# Fitting a helical minibinder to the methyltransferase RlmH

The target is ribosomal RNA large subunit methyltransferase H (RlmH) from a Clostridiaceae bacterium.

Target sequence: MQVKLIVAGKVKEAWLRAGIAEYSKRVQPYVRLEIIEVKDAPDELPEERAKAEEGARLLAQVKPGSLTVALDLAGEEMDSPTFAGRFAKWMEEGGAQVNFLIAGSRGFSEDVLKQCQARLCMGRMTYPHQLARLIFLEQLYRACKILRNEKYHK

Starting binder sequence: HDEVERLLRELDRLLPGDDGDLERVIEIMEKHGVNSSEVEREVREMIRFLREVLKRNGKRPDRRERELLRRVFLRVLFLFIERSAHQ

Modelled complex:
Amino acid sequence: MQVKLIVAGKVKEAWLRAGIAEYSKRVQPYVRLEIIEVKDAPDELPEERAKAEEGARLLAQVKPGSLTVALDLAGEEMDSPTFAGRFAKWMEEGGAQVNFLIAGSRGFSEDVLKQCQARLCMGRMTYPHQLARLIFLEQLYRACKILRNEKYHK
Amino acid sequence: HDEVERLLRELDRLLPGDDGDLERVIEIMEKHGVNSSEVEREVREMIRFLREVLKRNGKRPDRRERELLRRVFLRVLFLFIERSAHQ
């Protein structure tokens, strides 16, 4: 089972990189995780151009026809058991592969959203994209533990 | 070490919880004797980052969001302190 996490922009803080690395390691027994980081657009670009450039880079990493989910505030908000069940269903529907997208600071282009089969909301707070990666990976790990009926040990 | 503990209590005030995770972080800090400017700097940056997230949203996070953020931040801090002790 393969998960691609395709993200725009870099993680700058050492503690964020450490956390992302840790949860990436923790999910490996359950899924084959690949994190693909695409270049964000220059800060000086107008918002719509920045979204378009970043969107094109994100979509370039999406295999045509593969099941793709956007992490988006307008998406469906789920608790952890519901997300675990939905993730299992997406893996089945996607031929044991699911892509997850995280936009850069300026958000998704409409073209990206049109290509996604679902939109997931991890909560109503607006998280910086760097933190959204960490939160998603923790939630993915938790979903994997739920699906195997295992304790989330701290 | 006094500064790191003060910063940890600030994290606890920003993201209150009743889970023992703060105590576990304090225990590993005391066990390993970690008291370096590098750890202090990173914890300070974590707190600053958290404050910016909370300020940007304008509202205090609900209980579920607080528990999630608290769990994530304290876990990462625990790992960072642990790794720094093995240098």

Every structure here is a computed model, and every verdict on binding comes from scoring those modelled interfaces, not from an experiment.

## Helix 3 against W15, helix 4 against Y23 and R26

The starting design was the current lead when the first candidate brought in two swaps, M46W and R75E. The prediction flagged a possible loss of affinity, so the lead stayed as it was. Binder residue 46, on helix 3, packed against the target's W15 both as methionine and as tryptophan. Binder residue 75, on helix 4, lay against the target's Y23, with its arginine uncomfortably close to the target's R26. Glutamate kept the Y23 contact and formed a salt bridge with R26. That looks like an improvement in charge, so the contacts don't explain the result, and the two swaps can't be separated.

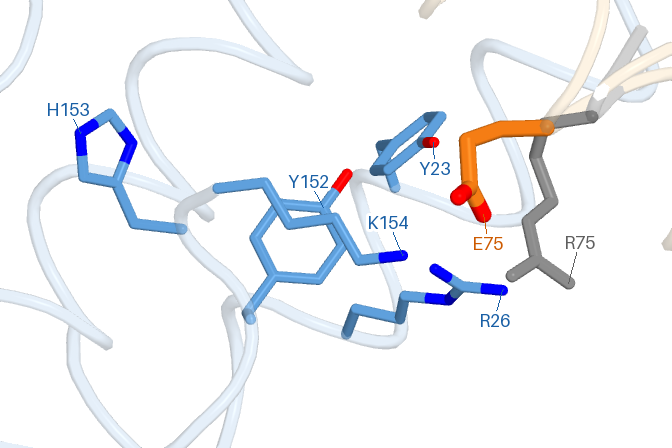
Close-up of R75E, with the old side chain in gray, the new one in orange and the target's Y23, R26, Y152, H153 and K154 in blue. Dashes in these pictures mark polar contacts in a single prediction; the text goes by what most predictions agree on, which may be fewer bonds.

## The M125–P128 loop and the E138–R142 helix

The next candidate carried V53Y and L69M. It was predicted to weaken binding to the target by a wide margin, and was dropped. On helix 3, V53 had touched only the target's P128. Y53 reached M125, T126, Y127 and P128, and added a hydrogen bond to the backbone of T126. On helix 4, M69 kept Y127 but lost M125. Elsewhere, binder R83 lost its salt bridge with the target's E22. Tyrosine is much bulkier than valine and may have fitted poorly, but the contact list alone would have suggested the opposite result.

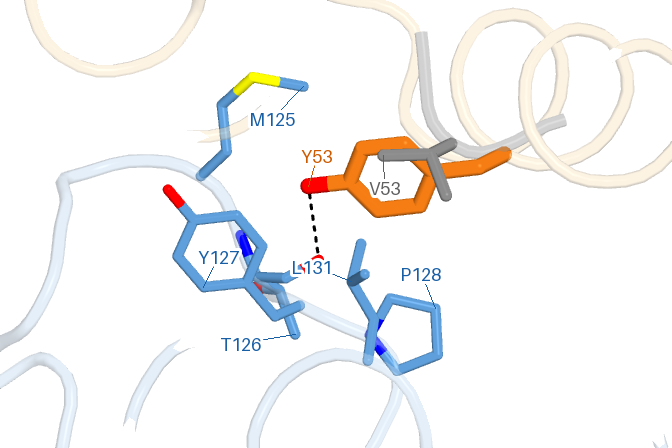
Close-up of V53Y beside the target's M125, T126, Y127, P128 and L131.

L69M came back in the following candidate, this time with R71W. The model called it a much worse binder, and the lead didn't change. M69 now held on to the target's M125 and Y127 and also met L131. At position 71, further along helix 4, arginine had made a salt bridge with the target's E138 while sitting near the like-charged R142. Tryptophan swapped that for hydrogen bonds to E138 and Y152 and packing that extended to K154. Losing a positive charge beside E138 may have hurt, though R83 again lost its salt bridge with E22, and neither swap was tested alone.

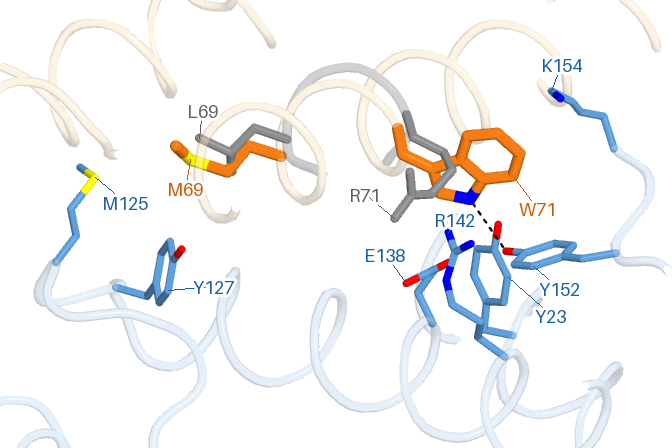
Close-up of R71W and L69M near the target's Y23, M125, Y127, E138, R142, Y152 and K154.

Another candidate put glutamine at two helix 4 positions, L68Q and R71Q. A possible affinity loss was flagged here too, and the lead held. L68 had packed on the target's I135 and Q139, but Q68 made only slight contact with E138 and Q139. Q71 gave up the salt bridge with E138 and just brushed R142 and K154. Glutamine is polar and uncharged, so a likely reading is that the pair lost greasy contact at one position and charge pairing at the other. Binder R64 also lost its salt bridge with the target's E77.

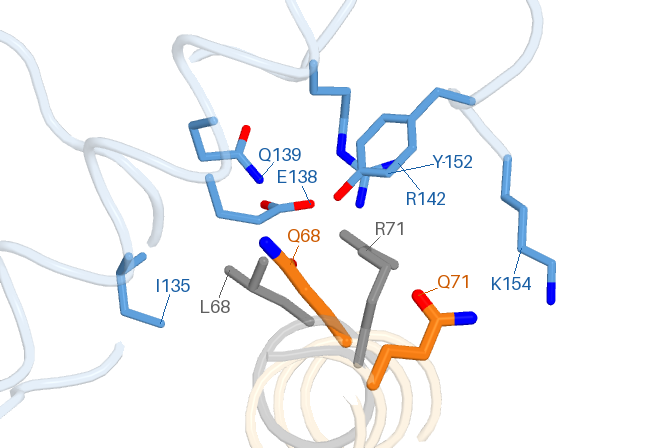
Close-up of R71Q and L68Q by the target's I135, E138, Q139, R142, Y152 and K154.

## Back to the Y23 and R26 edge

The next swaps were E45Q and R75T. Together they were predicted to strengthen binding to the target, and this candidate became the current lead. Residue 45, on helix 3, made only glancing contact with the target's W15 before, and with E13 and W15 after. At position 75, threonine still packed on Y23 and added a hydrogen bond to it, while the arginine's positive charge near R26 was gone. Relief of that repulsion is a reasonable inference, but E45Q came along too. The gain also arrived despite lost contacts elsewhere, including the salt bridges from binder R64 to E77 and from binder R71 to E138.

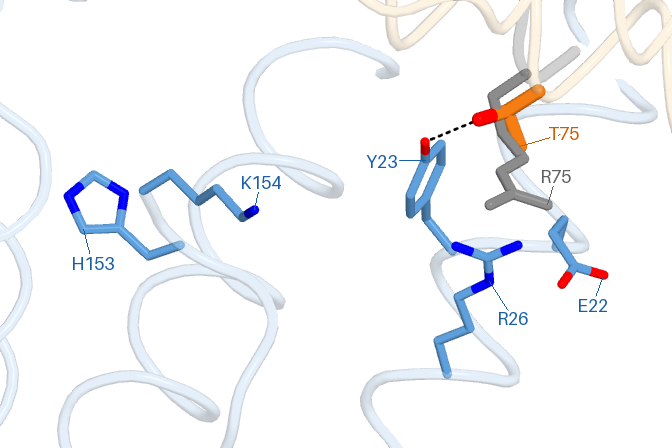
Close-up of R75T with the target's E22, Y23, R26, H153 and K154.

## Around the G123–M125 loop

From that lead, a candidate tried E65H with R71M. It was modelled as a worse binder and set aside. E65, on helix 4, had packed on the target's M125 and hydrogen-bonded to the backbone of R124 and M125. Histidine packed on G123 and M125 but made neither hydrogen bond. M71 removed the like charge near R142 and packed on E138, Y152 and K154. The lost hydrogen bonds are a plausible cause, although T75 also lost its hydrogen bond to Y23 and the swaps came as a pair.

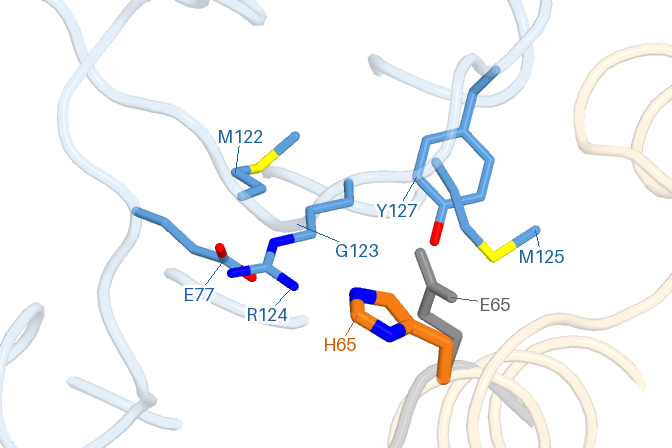
Close-up of E65H near the target's E77, M122, G123, R124, M125 and Y127.

P61A and L69F came next, and the prediction pointed to a possible loss of affinity, leaving the lead in place. Residue 61, in the loop before helix 4, packed on the target's M125 as either proline or alanine. L69 had touched only Y127, while F69 spread over M125, Y127, L131 and I135. Binder R71 even regained its salt bridge with E138. More contact didn't bring a better prediction, and the contacts give no clear reason why.

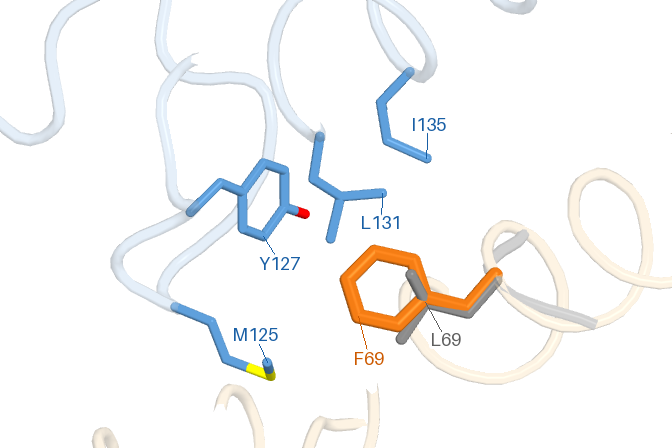
Close-up of L69F against the target's M125, Y127, L131 and I135.

Position 53 came up again with V53L, alongside A85R near the binder's C-terminal end. This candidate was predicted to strengthen binding to the target, and it became the current lead. V53 had met only P128, whereas L53 packed on the target's M125, Y127 and L131. Leucine is a little larger than valine and just as greasy, which may suit this patch. Residue 85 had no steady contact with the target before or after, so the contacts point toward L53, but the test didn't isolate it.

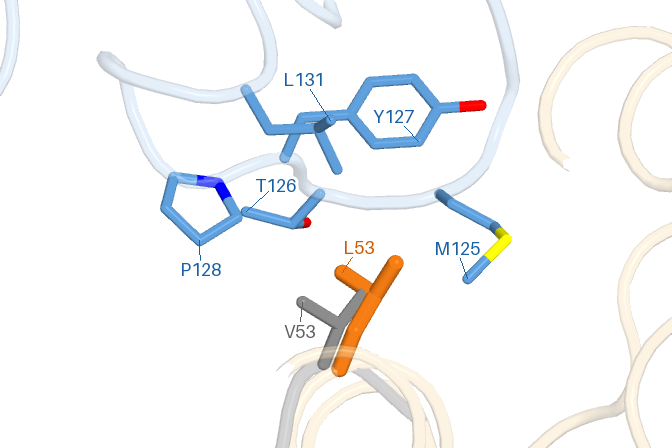
Close-up of V53L facing the target's M125, T126, Y127, P128 and L131.

## The I135–Q139 stretch and the W15 pocket

The next candidate had two more helix 4 swaps, L68M and F73I. The model called it a better binder, and both swaps were carried forward in the new lead. M68 kept the target's I135 and Q139 but not E138, and I73 stayed packed on W15 as F73 had. Both new side chains are still hydrophobic, in keeping with their surroundings. The contacts changed so little that they don't really explain the gain, or show which swap mattered more.

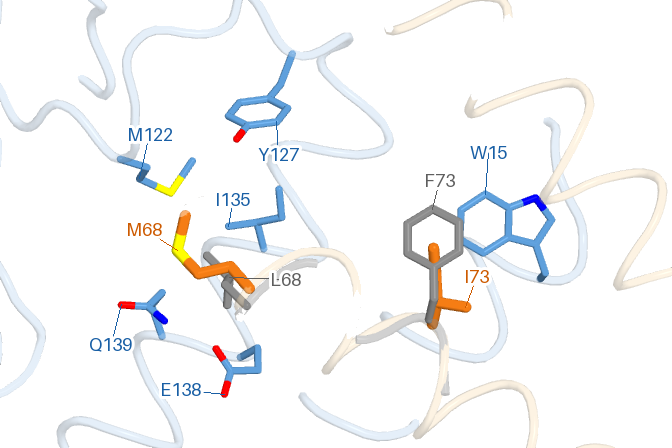
Close-up of L68M and F73I with the target's W15, M122, Y127, I135, E138 and Q139.

P61A and L69F were then tried again on this newer background. The flag was for a possible affinity loss, this time a large one, and the lead stayed. A61 still packed on the target's M125. F69 kept L131 and I135 but lost Y127. Other contacts went as well: binder F49 with E13, binder L53 with Y127, and the hydrogen bond from binder R64 to the backbone of M122. Phenylalanine's bulk may be a poor fit at 69, but P61A was present both times.

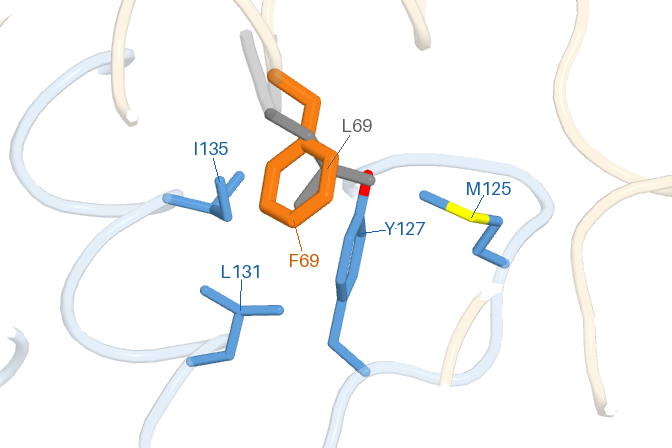
Close-up of L69F, on the newer background, by the target's M125, Y127, L131 and I135.

Q45K and L79V followed. The pair was predicted to weaken binding to the target and wasn't kept. K45 made the same glancing contact with the target's E13 and W15 as Q45 had. V79, late in helix 4, still packed on E22, but valine is smaller than leucine and may have filled the space less well. Binder F49 also lost its contact with E13. None of these changes accounts firmly for the result.

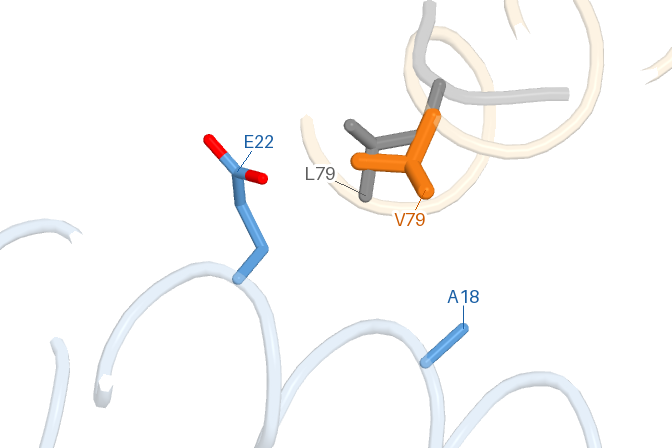
Close-up of L79V beside the target's A18 and E22.

Two neighbors on helix 4 then changed together, M68F and L69I. The prediction was a far worse binder, and the lead was unchanged. M68 had packed on the target's I135 and Q139, and L69 on Y127, L131 and I135. With both replaced, the model couldn't place the binder with any confidence, so there are no new contacts to interpret. Both newcomers are hydrophobic, which suggests that greasiness alone isn't enough here.

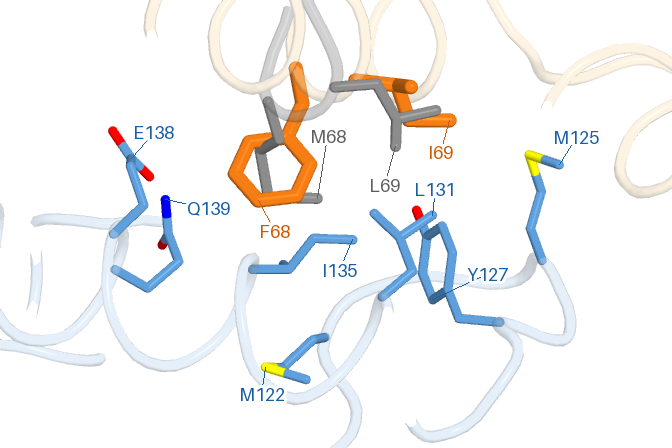
Close-up of M68F and L69I around the target's M122, M125, Y127, L131, I135, E138 and Q139.

## Helix 3 again, and the outer rows of helix 4

The next candidate paired E42Y with L53I. It drew a flag for possible affinity loss and went no further. Residue 42, on helix 3, only grazed the target, at A14 and W15 as glutamate and at A14 as tyrosine. L53 had packed on M125, Y127 and P128, but I53 kept only P128. Isoleucine is as greasy as leucine but branches closer to the backbone, which may explain the shorter reach. E42Y could have contributed too.

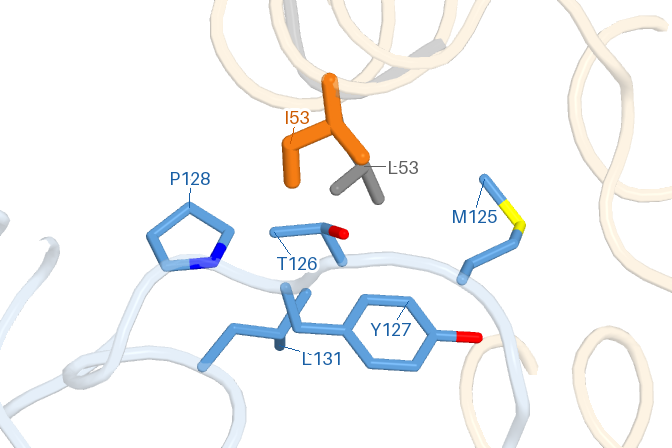
Close-up of L53I near the target's M125, T126, Y127, P128 and L131.

R9E and V72I made up another pair. They were predicted to leave binding to the target about unchanged, so the lead was kept. Residue 9, on helix 1, had no steady contact with the target in either form. On helix 4, I72 kept the target's L134 and E138 and traded Y23 for I135. One similar greasy side chain replaced another, which fits a neutral result.

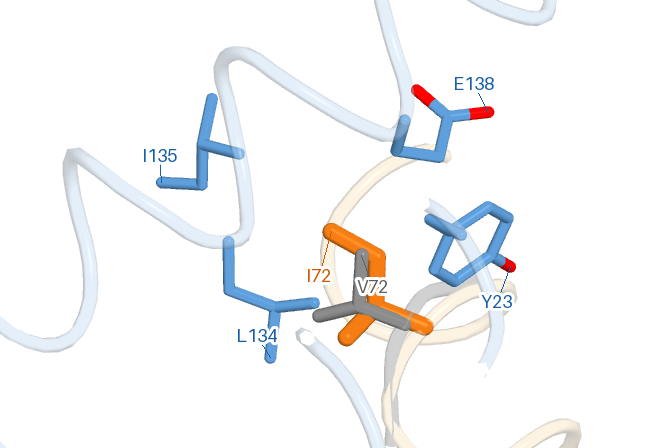
Close-up of V72I against the target's Y23, L134, I135 and E138.

E42Y returned with R64I. The model predicted a worse binder, and the lead stayed put. Y42 again did no more than graze A14. R64, at the start of helix 4, had hydrogen-bonded to the backbone of the target's M122, while I64 made no steady contact. Isoleucine's side chain can't form hydrogen bonds, so that loss is a likely contributor, though E42Y was there as well.

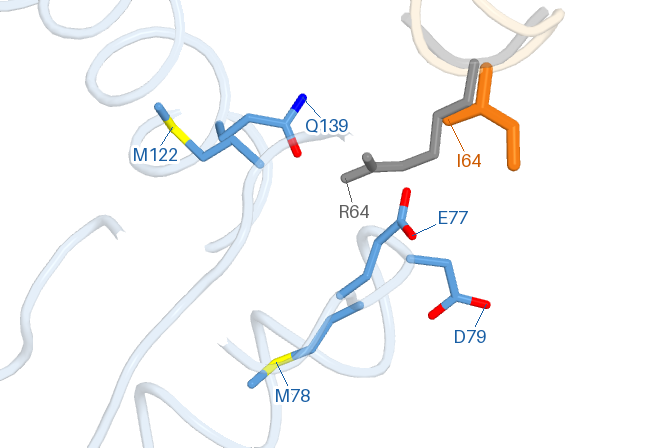
Close-up of R64I by the target's E77, M78, D79, M122 and Q139.

V72I was also tried with V76I. The flag read as a possible no-op for affinity, and the lead was kept. I72 made the same trade as before, gaining I135 and losing Y23. I76 held the target's W15 and added G19. As at 72, one branched, greasy side chain stood in for another with little predicted effect.

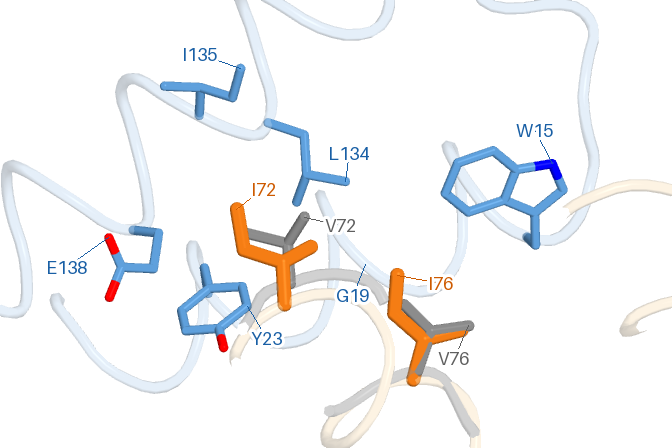
Close-up of V72I and V76I with the target's W15, G19, Y23, L134, I135 and E138.

## The design that came through

The overall best is the lead set by L68M and F73I. It carries E45Q, V53L, L68M, F73I, R75T and A85R, and is predicted to bind far better than the starting design.

Final binder sequence: HDEVERLLRELDRLLPGDDGDLERVIEIMEKHGVNSSEVEREVRQMIRFLRELLKRNGKRPDRREREMLRRVILTVLFLFIERSRHQ

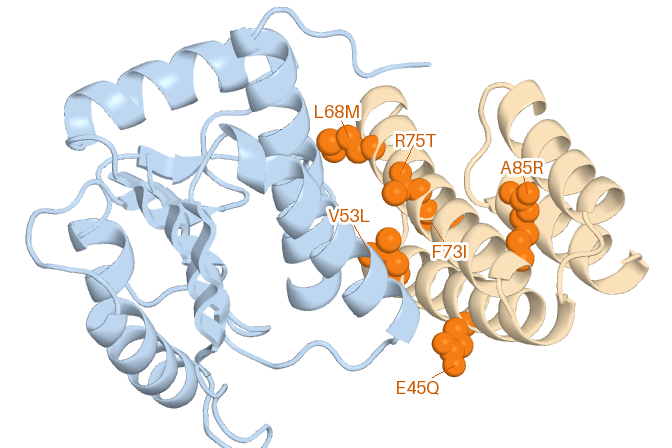
The whole final complex, with the target in pale blue, the binder in pale orange and the side chains that differ from the start as orange spheres.

## What this target wants from a binder

The predictions favor a greasy stripe along binder helices 3 and 4. M46, F49, I73, V76 and F80 gather around the target's W15, while L53, M68 and L69 cover the stretch from M125 to Q139. Shape seems to matter within that stripe. At 53, leucine was favored over valine, while tyrosine and isoleucine both appeared in losing pairs. At 68, methionine was favored over leucine, and glutamine and phenylalanine fared badly. Leucine at 69 is best left alone: methionine, phenylalanine and isoleucine all came with losses, though never as lone swaps. Positions 72 and 76 look more forgiving, since valine and isoleucine came out about even.

Polar side chains appear to earn their place at the rim. The predictions favor keeping E65 and R64, which hydrogen-bond to the backbone of the target's M122–M125 loop, and a small polar threonine at 75, beside Y23 and away from a charge clash with R26. Arginine at 71 is also worth keeping, as tryptophan, glutamine and methionine all came with worse predictions, always with a partner swap.

The main things to avoid are bulky aromatics at 53, 68 and 69, and judging a swap by how much it touches. V53Y and the first L69F candidate both gained contacts at the swapped position, and both were predicted to bind less well.